The surface that the binder covers on Gar1, an H/ACA RNA-protein complex protein from Candidatus Marsarchaeota group 2, is made mostly of loops, with a few strand residues among them. It offers aromatic and aliphatic side chains, positively charged lysines, and backbone groups available for hydrogen bonding.

Target sequence: MRKLGKVLHYSKVSKRLIVKSKEADPVRGYVADKTGYIIGKVDEVFGPTGEPYFAIKPYSKIEPTKYLGEEVFLVPYSEQKGETRKGSRKASLRAGRKSSR

Starting binder, a 122-residue nanobody: QVQLVESGGGLVQAGASLRLSCAASGSISTSGSNEMGWYRQAPGKQRELVAAINLDDGSTNYADSVKGRFTISRDRAKNMVYLQMNSLKPEDTAVYYCNFVDADDDDIDQSWGQGTQVTVSS

The predicted pose of the binder on its target:
């Protein structure tokens, strides 16, 4: 696991944990605690390229305030060859997903 | 729930090779992203990712310390994942854990094996 940084803040508006990092490459992946237990995934990377901020979407079973001030770690996804998800049919997904938050 | 069983650990000399195996069984989601990986933990050290593989497309990821020496692979028909470890060094000594992740947008299911000891002597 690669160290990402400490959790600075949980935004209740966006429902994201915010981590300031020295990781210069905006790698997507899972985010884990020090034991390797996955708590969420990288949603967005923003700010300066040398010290970017990572917005992390916690999974629904995770209590996000538990991680304030805790060190978290990046577990990169294996990348798909040359293509991201192609032809996503999000509108054809479950109607319940559209009706939830 | 996915159950994981590791095998193939042992005591070897520096420069030797070893192959770890991980058998996955149980319920596997078809709608989420499925990944398997190997972690290791030496005494008094933090657990670290060694290698991971996406079970859908075969894409891989390696820790810098093992690139060029270790190879993760899969047998999709048997739900097996392998870690080929070449040019072993004493610093590779650790308990190696297999990990399974089944994740979608909101939910995650994660499983760990019991671990297999790898000891590399000079």
């Amino acid at each position: 696991m690669r160290k990402l940084g400490k959790v600075l803040h949980y935004s209740k508006v966006s429902k994201r944990l915010i981590v300031k990092s020295k990781e210069a490459d905006p790698v997507r992946g899972y985010v884990a605690d020090k034991t390797g237990y996955i708590i969420g995934k990288v949603d967005e990377v923003f700010g300066p390229t040398g010290e970017p901020y990572f917005a992390i979407k916690p999974y629904s079973k995770i209590e996000p305030t538990k991680y304030l001030g805790e060190e978290v770690f990046l577990v990169p996804y294996s990348e798909q060859k040359g293509e991201t998800r192609k032809g996503s049919r999000k509108a054809s997904l479950r109607a319940g997903r559209k009706s939830s938050r | 729930q996915v159950q994981l069983v590791e095998s193939g650990g042992g005591l070897v000399q520096a420069g030797a090779s070893l192959r770890l195996s991980c058998a996955a069984s149980g319920s596997i989601s078809t709608s989420g992203s499925n990944e398997m990986g190997w972690y290791r933990q030496a005494p008094g050290k933090q657990r670290e990712l060694v290698a991971a593989i996406n079970l859908d497309d075969g894409s891989t990821n390696y820790a810098d310390s093992v690139k060029g020496r270790f190879t993760i692979s899969r047998d999709r028909a048997k739900n097996m994942v392998y870690l080929q470890m070449n040019s072993l060094k004493p610093e590779d000594t650790a308990v190696y854990y297999c990990n399974f992740v089944d994740a979608d947008d909101d939910d995650i299911d994660q499983s760990w094996g019991q671990g297999t000891q790898v000891t590399v002597s000079s």

However plausible they look, the structures and binding effects described here are all computed, not measured. Residues are numbered sequentially along each chain, not by an antibody scheme. Each mutant is made from and compared with the reference, meaning the best design so far.

With T60Q/I108Y in place, the binder is predicted to bind far worse. In the reference, Ile108 of the binder's CDR3 loop rests against target Ile38 and Tyr59, while Thr60 of CDR2 only grazes target Ser78. The mutant cannot be placed reliably on the target. A tyrosine ring may be too bulky for the isoleucine's site, but either replacement could be responsible.

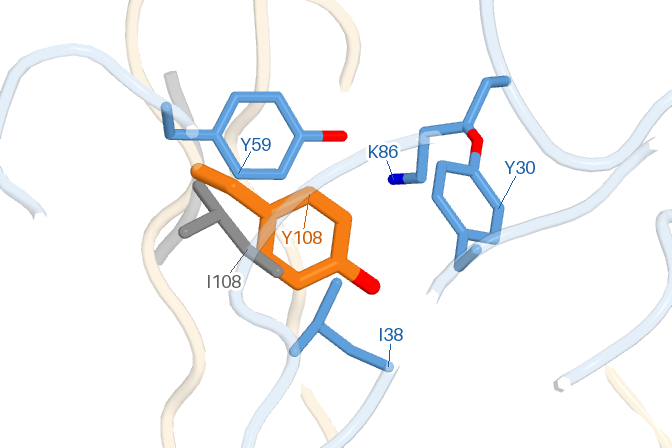
I108Y beside target Tyr30, Ile38, Tyr59 and Lys86, with the old side chain gray, the new one orange and target residues blue. The close-ups each come from a single predicted structure, whose polar contacts are dashed; only those that persist from model to model count as bonds in the text.

Once N54Q is made, the modelled interaction is severely undermined. Binder Asn54, in CDR2, has only a slight contact with target Ser78, yet lengthening it by one methylene leaves no dependable binding arrangement. That contact does not explain so large a loss.

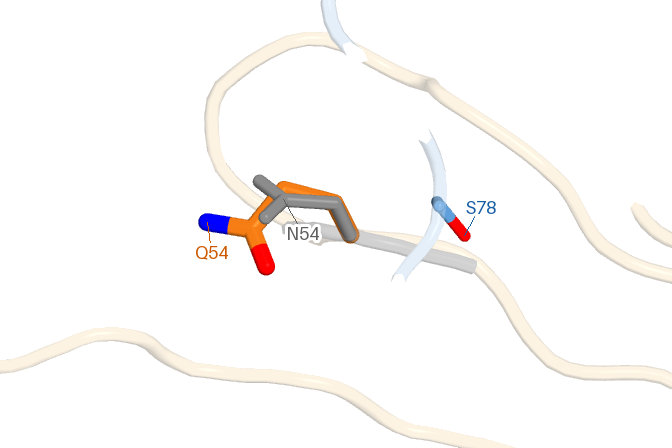
N54Q laid onto the earlier pose, near target Ser78.

It would seem that S29Y leaves predicted affinity about where it was. The binder shifts, but neither serine nor tyrosine at this CDR1 position keeps hold of the target, and the replacement is not kept.

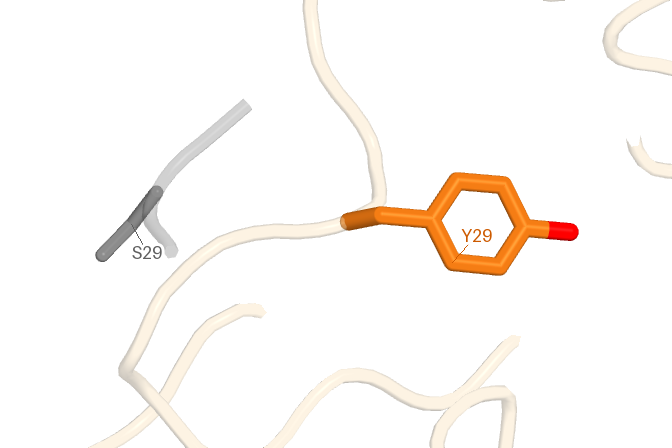
S29Y, with no target residue close enough to be drawn.

As a result of I108Q, a great deal of predicted affinity is lost. Binder Ile108 lay against target Ile38 and Tyr59, and with glutamine there the complex has no reliable geometry. Because this replacement comes alone, it suggests that a polar amide cannot stand in for a branched hydrocarbon on this nonpolar patch.

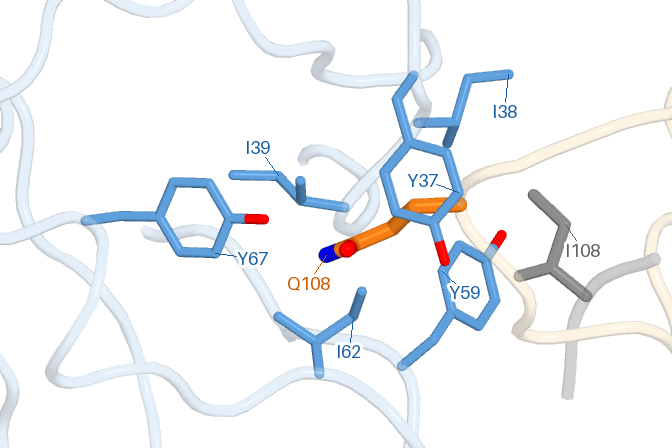
I108Q laid onto the earlier pose, among target residues including Tyr37, Ile38 and Tyr59.

Mutant S59N/Q110W is predicted to be strongly affinity-lowering. Binder Ser59 lay against target Ser78 and Glu79, while binder Gln110 lay along target Tyr37 and Ile38 and hydrogen-bonded to the Ile38 backbone. No convincing complex remains. Tryptophan may be unable to reproduce that bond in the same space, though its effect cannot be separated from that of S59N.

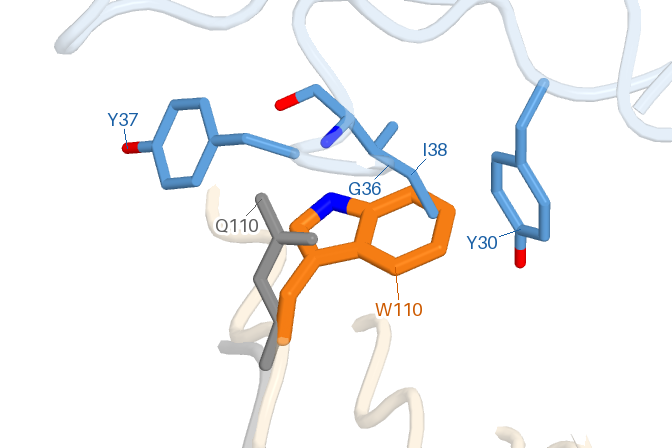
Q110W laid onto the earlier pose, near target Tyr30, Gly36, Tyr37 and Ile38.

With E35H in place, the binder is expected to bind better. Glu35, in CDR1, only brushed target Tyr30, Tyr77 and Ser78, whereas histidine settles against Tyr77. A ring probably suits this aromatic neighborhood better than a carboxylate does. As the binder shifts, its Tyr39 hydrogen-bonds to target Tyr77, its Ala52 meets the same residue, and its Leu49 meets target Pro76. Binder Ser59 and Val101 give up their contacts with target Ser78 and Ile38, respectively. This mutant becomes the reference.

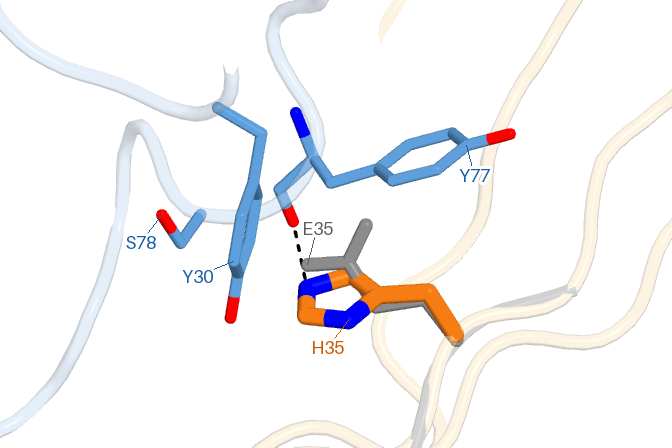
E35H with target Tyr30, Tyr77 and Ser78.

Once A52V/I108L is made, the predicted interaction is badly weakened. Binder Ala52 touched target Tyr77, and binder Ile108 touched target Ile38 and Tyr59, but the mutant finds no trustworthy placement. Both replacements stay nonpolar, so size or shape probably matters at one or both sites.

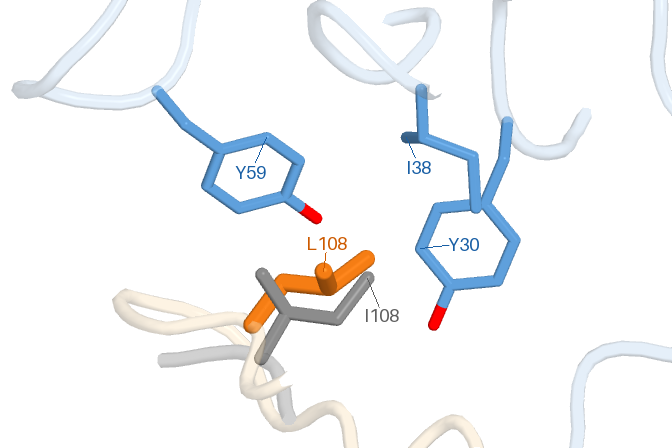
I108L with target Tyr30, Ile38 and Tyr59.

D57N appears to leave computed affinity much as it was. This CDR2 residue exchanges a glancing contact with target Gln80 for equally faint ones with Ser78 and Glu79, so its charge seems to matter little. Elsewhere, binder Arg47 reaches target Thr35, and a backbone bond between binder Lys78 and target Gly96 disappears. The reference stays.

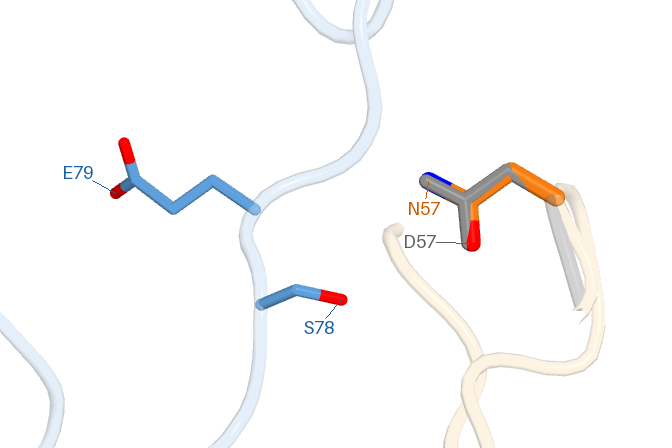
D57N with target Ser78 and Glu79.

As a result of S33T, predicted affinity is neither appreciably gained nor lost. Binder Ser33 skims target Tyr30, and threonine, with its extra methyl, merely skims Tyr30 and Thr84. Binder Arg47 again meets target Thr35, but the mutant is set aside.

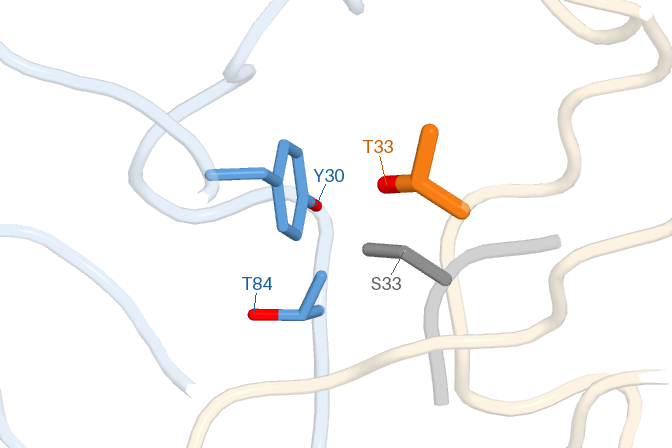
S33T with target Tyr30 and Thr84.

Mutant S27I/S29E is computed to be roughly affinity-preserving. Binder position 27 loses a faint contact with target Ala91, and position 29 trades one with target Lys90 for one with Lys98. The shifted binder gains the Arg47 contact with target Thr35 but loses contacts with target Gly96 and Leu93. A carboxylate near a lysine evidently does not guarantee a salt bridge, and neither replacement is kept.

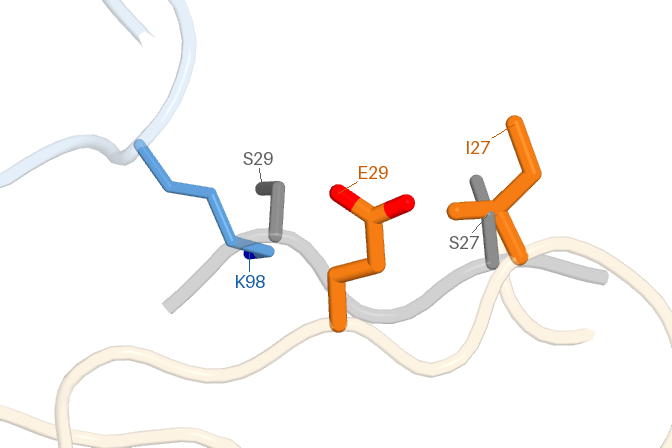
S27I/S29E with target Lys98.

With D102N in place, the binder is predicted to bind better. Neither aspartate nor asparagine at this CDR3 position touches the target consistently. The gains appear in the binder's framework, where Gln46 hydrogen-bonds to the backbone of target Lys34 and Arg47 leans on target Thr35. Removing the charge may act indirectly, although the contacts do not show how. D102N joins E35H in the reference.

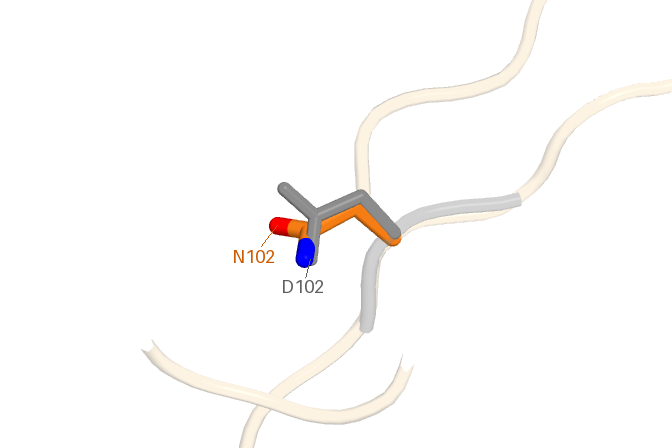
D102N, with no target residue near enough to be drawn.

Once N61T is made, the modelled interaction is essentially preserved. Like asparagine, threonine at this CDR2 position sits against target Pro76 and hydrogen-bonds to its backbone, so either small polar side chain seems to serve. The binder shifts and its Gln46 touches target Phe73, but the reference keeps Asn61.

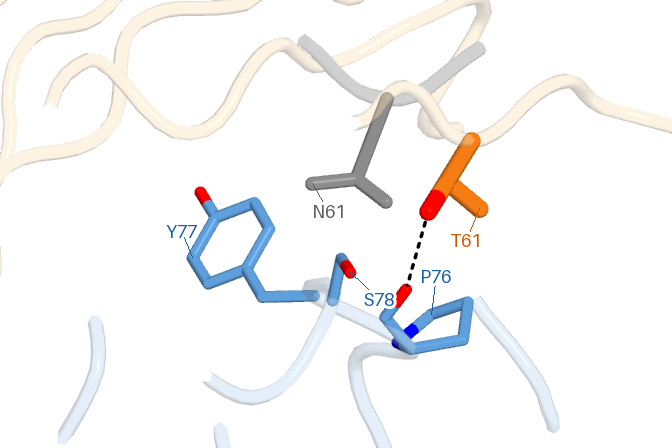
N61T with target Pro76, Tyr77 and Ser78.

It would seem that D57T leaves expected affinity about unchanged. A marginal contact with target Ser78 gives way to a marginal one with Gln80. The backbone of binder Ile108 gains a hydrogen bond to target Lys61, while binder Gln46 stops resting on target Lys34. The replacement is not carried forward.

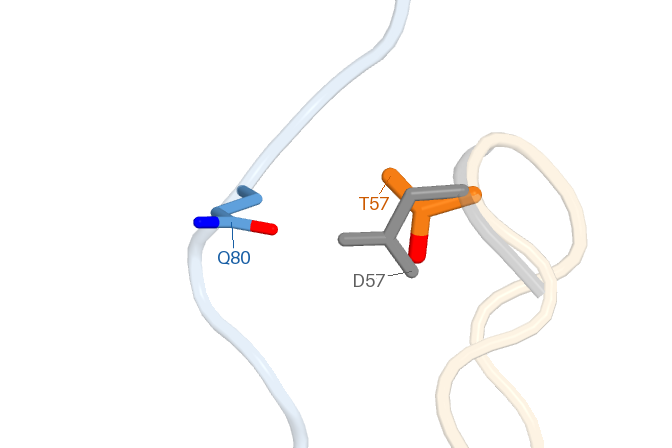
D57T with target Gln80.

As a result of S29Y/D57S, predicted affinity is gained. Binder Ser29 had no lasting contact, but Tyr29 lies against target Arg85 and Lys90, whose long side chains can offer a surface to an aromatic ring. Binder position 57 loses its light touch on target Ser78. The tyrosine is a tempting explanation, yet S29Y alone made little difference to the starting design, so the gain belongs to the pair in this background. Both enter the reference.

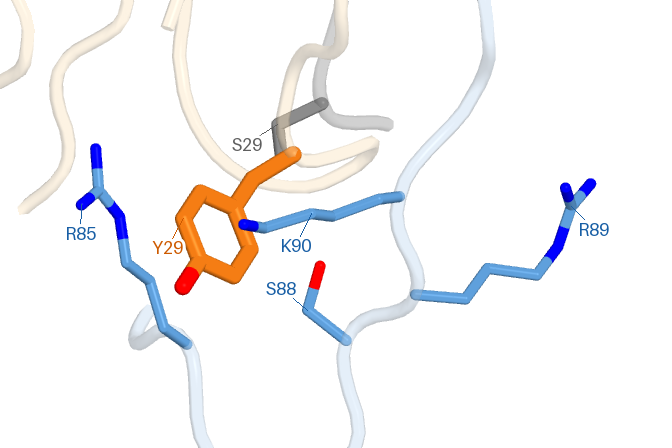
S29Y with target Arg85, Ser88, Arg89 and Lys90.

Mutant G26M/Q110G is predicted to lower affinity sharply. Binder Gly26 shared a backbone hydrogen bond with target Leu93, and binder Gln110 engaged target Tyr37 and Ile38. The mutant has no well-defined place on the target. Glycine removes the side chain that bonded to the Ile38 backbone, while methionine may restrict the shape of CDR1, and either could contribute.

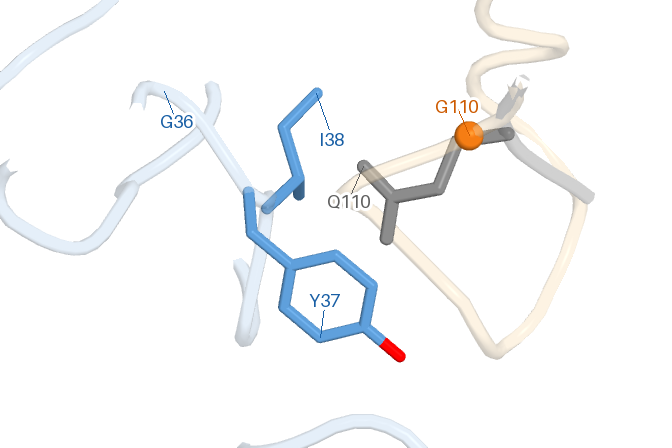
Q110G laid onto the earlier pose, near target Gly36, Tyr37 and Ile38.

With S33T/A103D in place, the binder is computed to bind better. Ala103, in CDR3, simply touched target Tyr30. Aspartate lies against both Tyr30 and Tyr59, hydrogen-bonds to each, and forms a salt bridge with target Lys41. Binder position 33 loses its hydrogen bond to Tyr30, while binder His35 gains one in the shifted complex. Tyrosine hydroxyls and a lysine make natural partners for a carboxylate, and S33T alone was neutral earlier, so A103D is the likelier cause, though it is not tested alone. Both are kept.

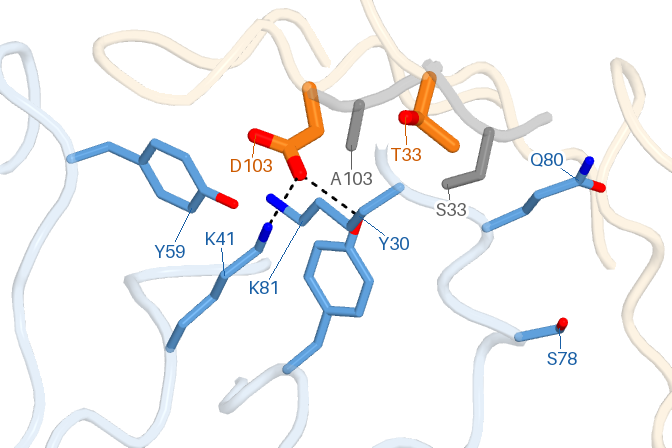
S33T/A103D among target residues including Tyr30, Lys41 and Tyr59.

Once N99R/D107E is made, the predicted interaction is greatly undermined. Binder Asn99 hydrogen-bonded to target Tyr77, whereas arginine bonds to the backbone of target Gly36. Binder Asp107 hydrogen-bonded to target Ser60, whereas glutamate only grazes Tyr59 and Ser60. The binder moves, its Tyr39 parts from target Gly36 and loses its bond to Tyr77, and its Gln46 loses the bond to target Lys34. One or both longer side chains may push the interface out of register.

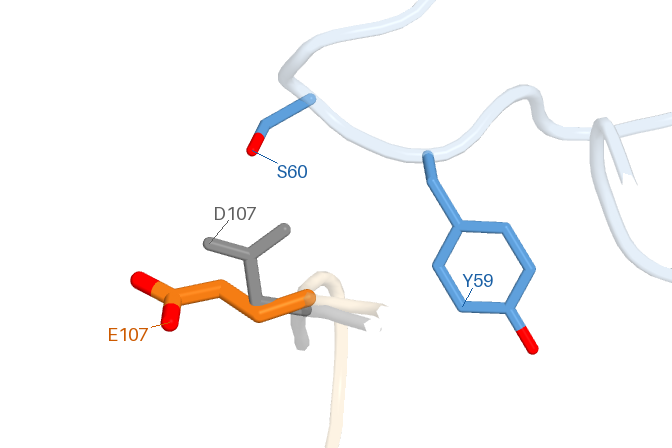
D107E with target Tyr59 and Ser60.

A52D seems to leave modelled affinity about level. Aspartate rests against target Tyr77 as alanine did. After a shift, binder His35 stops lying on target Tyr30 but contacts Ser78 and bonds to its backbone, and binder Asn54 bonds to the backbone of target Gln80. These changes may offset one another, and Ala52 stays.

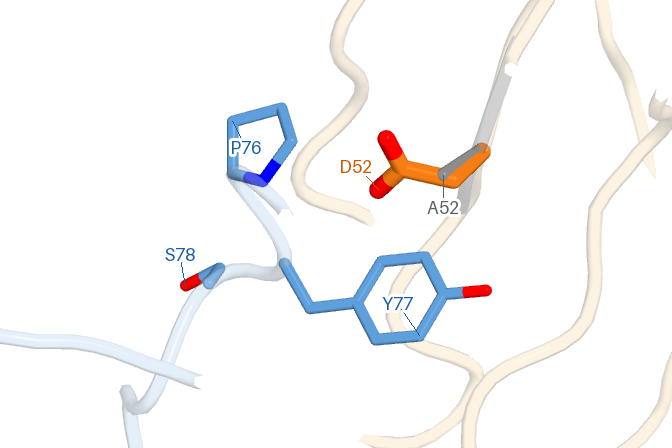
A52D with target Pro76, Tyr77 and Ser78.

As a result of H35R, much predicted affinity is lost. Arginine retains histidine's contacts with target Tyr30 and Tyr77, including the hydrogen bond to Tyr30, and adds a salt bridge with target Glu79. However, the binder shifts, drawing its Tyr39 off target Gly36 and its Arg47 and Trp112 off target Thr35. Accommodating the longer side chain apparently costs the framework more than the salt bridge repays.

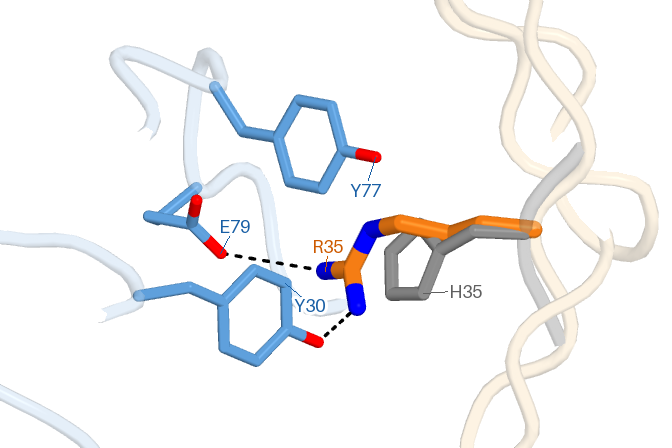
H35R with target Tyr30, Tyr77 and Glu79.

The best design overall carries S29Y/S33T/E35H/D57S/D102N/A103D. It is predicted to bind far better than the starting nanobody, with a confidently modelled interface.

Final sequence: QVQLVESGGGLVQAGASLRLSCAASGSIYTSGTNHMGWYRQAPGKQRELVAAINLDSGSTNYADSVKGRFTISRDRAKNMVYLQMNSLKPEDTAVYYCNFVNDDDDDIDQSWGQGTQVTVSS

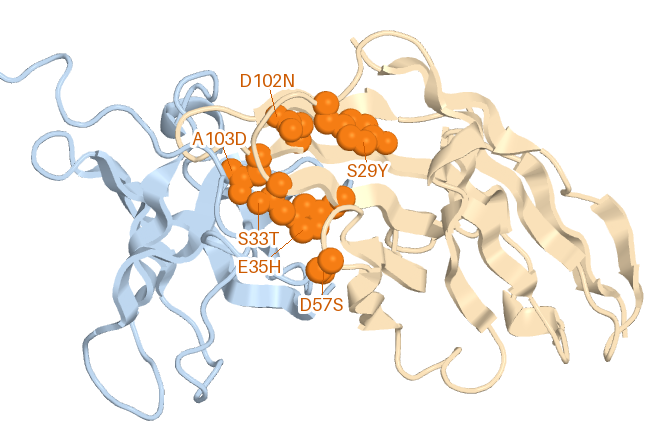
The whole final complex, with the target pale blue, the binder pale orange and the side chains that differ from the start as orange spheres.

The predictions favor a binder that engages the target's tyrosines with well-fitted side chains. Histidine at binder position 35 contacts target Tyr30 and Tyr77, aspartate at 103 links target Tyr30, Tyr59 and Lys41, and binder Tyr39 and Asn99 hydrogen-bond to Tyr77. In CDR3, they also favor isoleucine at 108 against target Ile38 and Tyr59, glutamine at 110 for the Ile38 backbone, aspartate at 107 for target Ser60, and neutral asparagine at 102. The evidence for positions 99, 103, 107 and 110 comes only from paired replacements. The binder's framework shares the load, with Tyr39, Gln46, Arg47 and Trp112 covering the target loop from Lys34 to Gly36.

Binder positions 27, 29, 33, 57 and 61 tolerate the replacements tried. The changes to avoid, on these predictions, are making Ile108 polar, lengthening Asn54 and putting arginine at 35, and probably also reshaping Ile108 or replacing Gln110. An attractive new contact is unlikely to help if making it pulls the framework away from the target.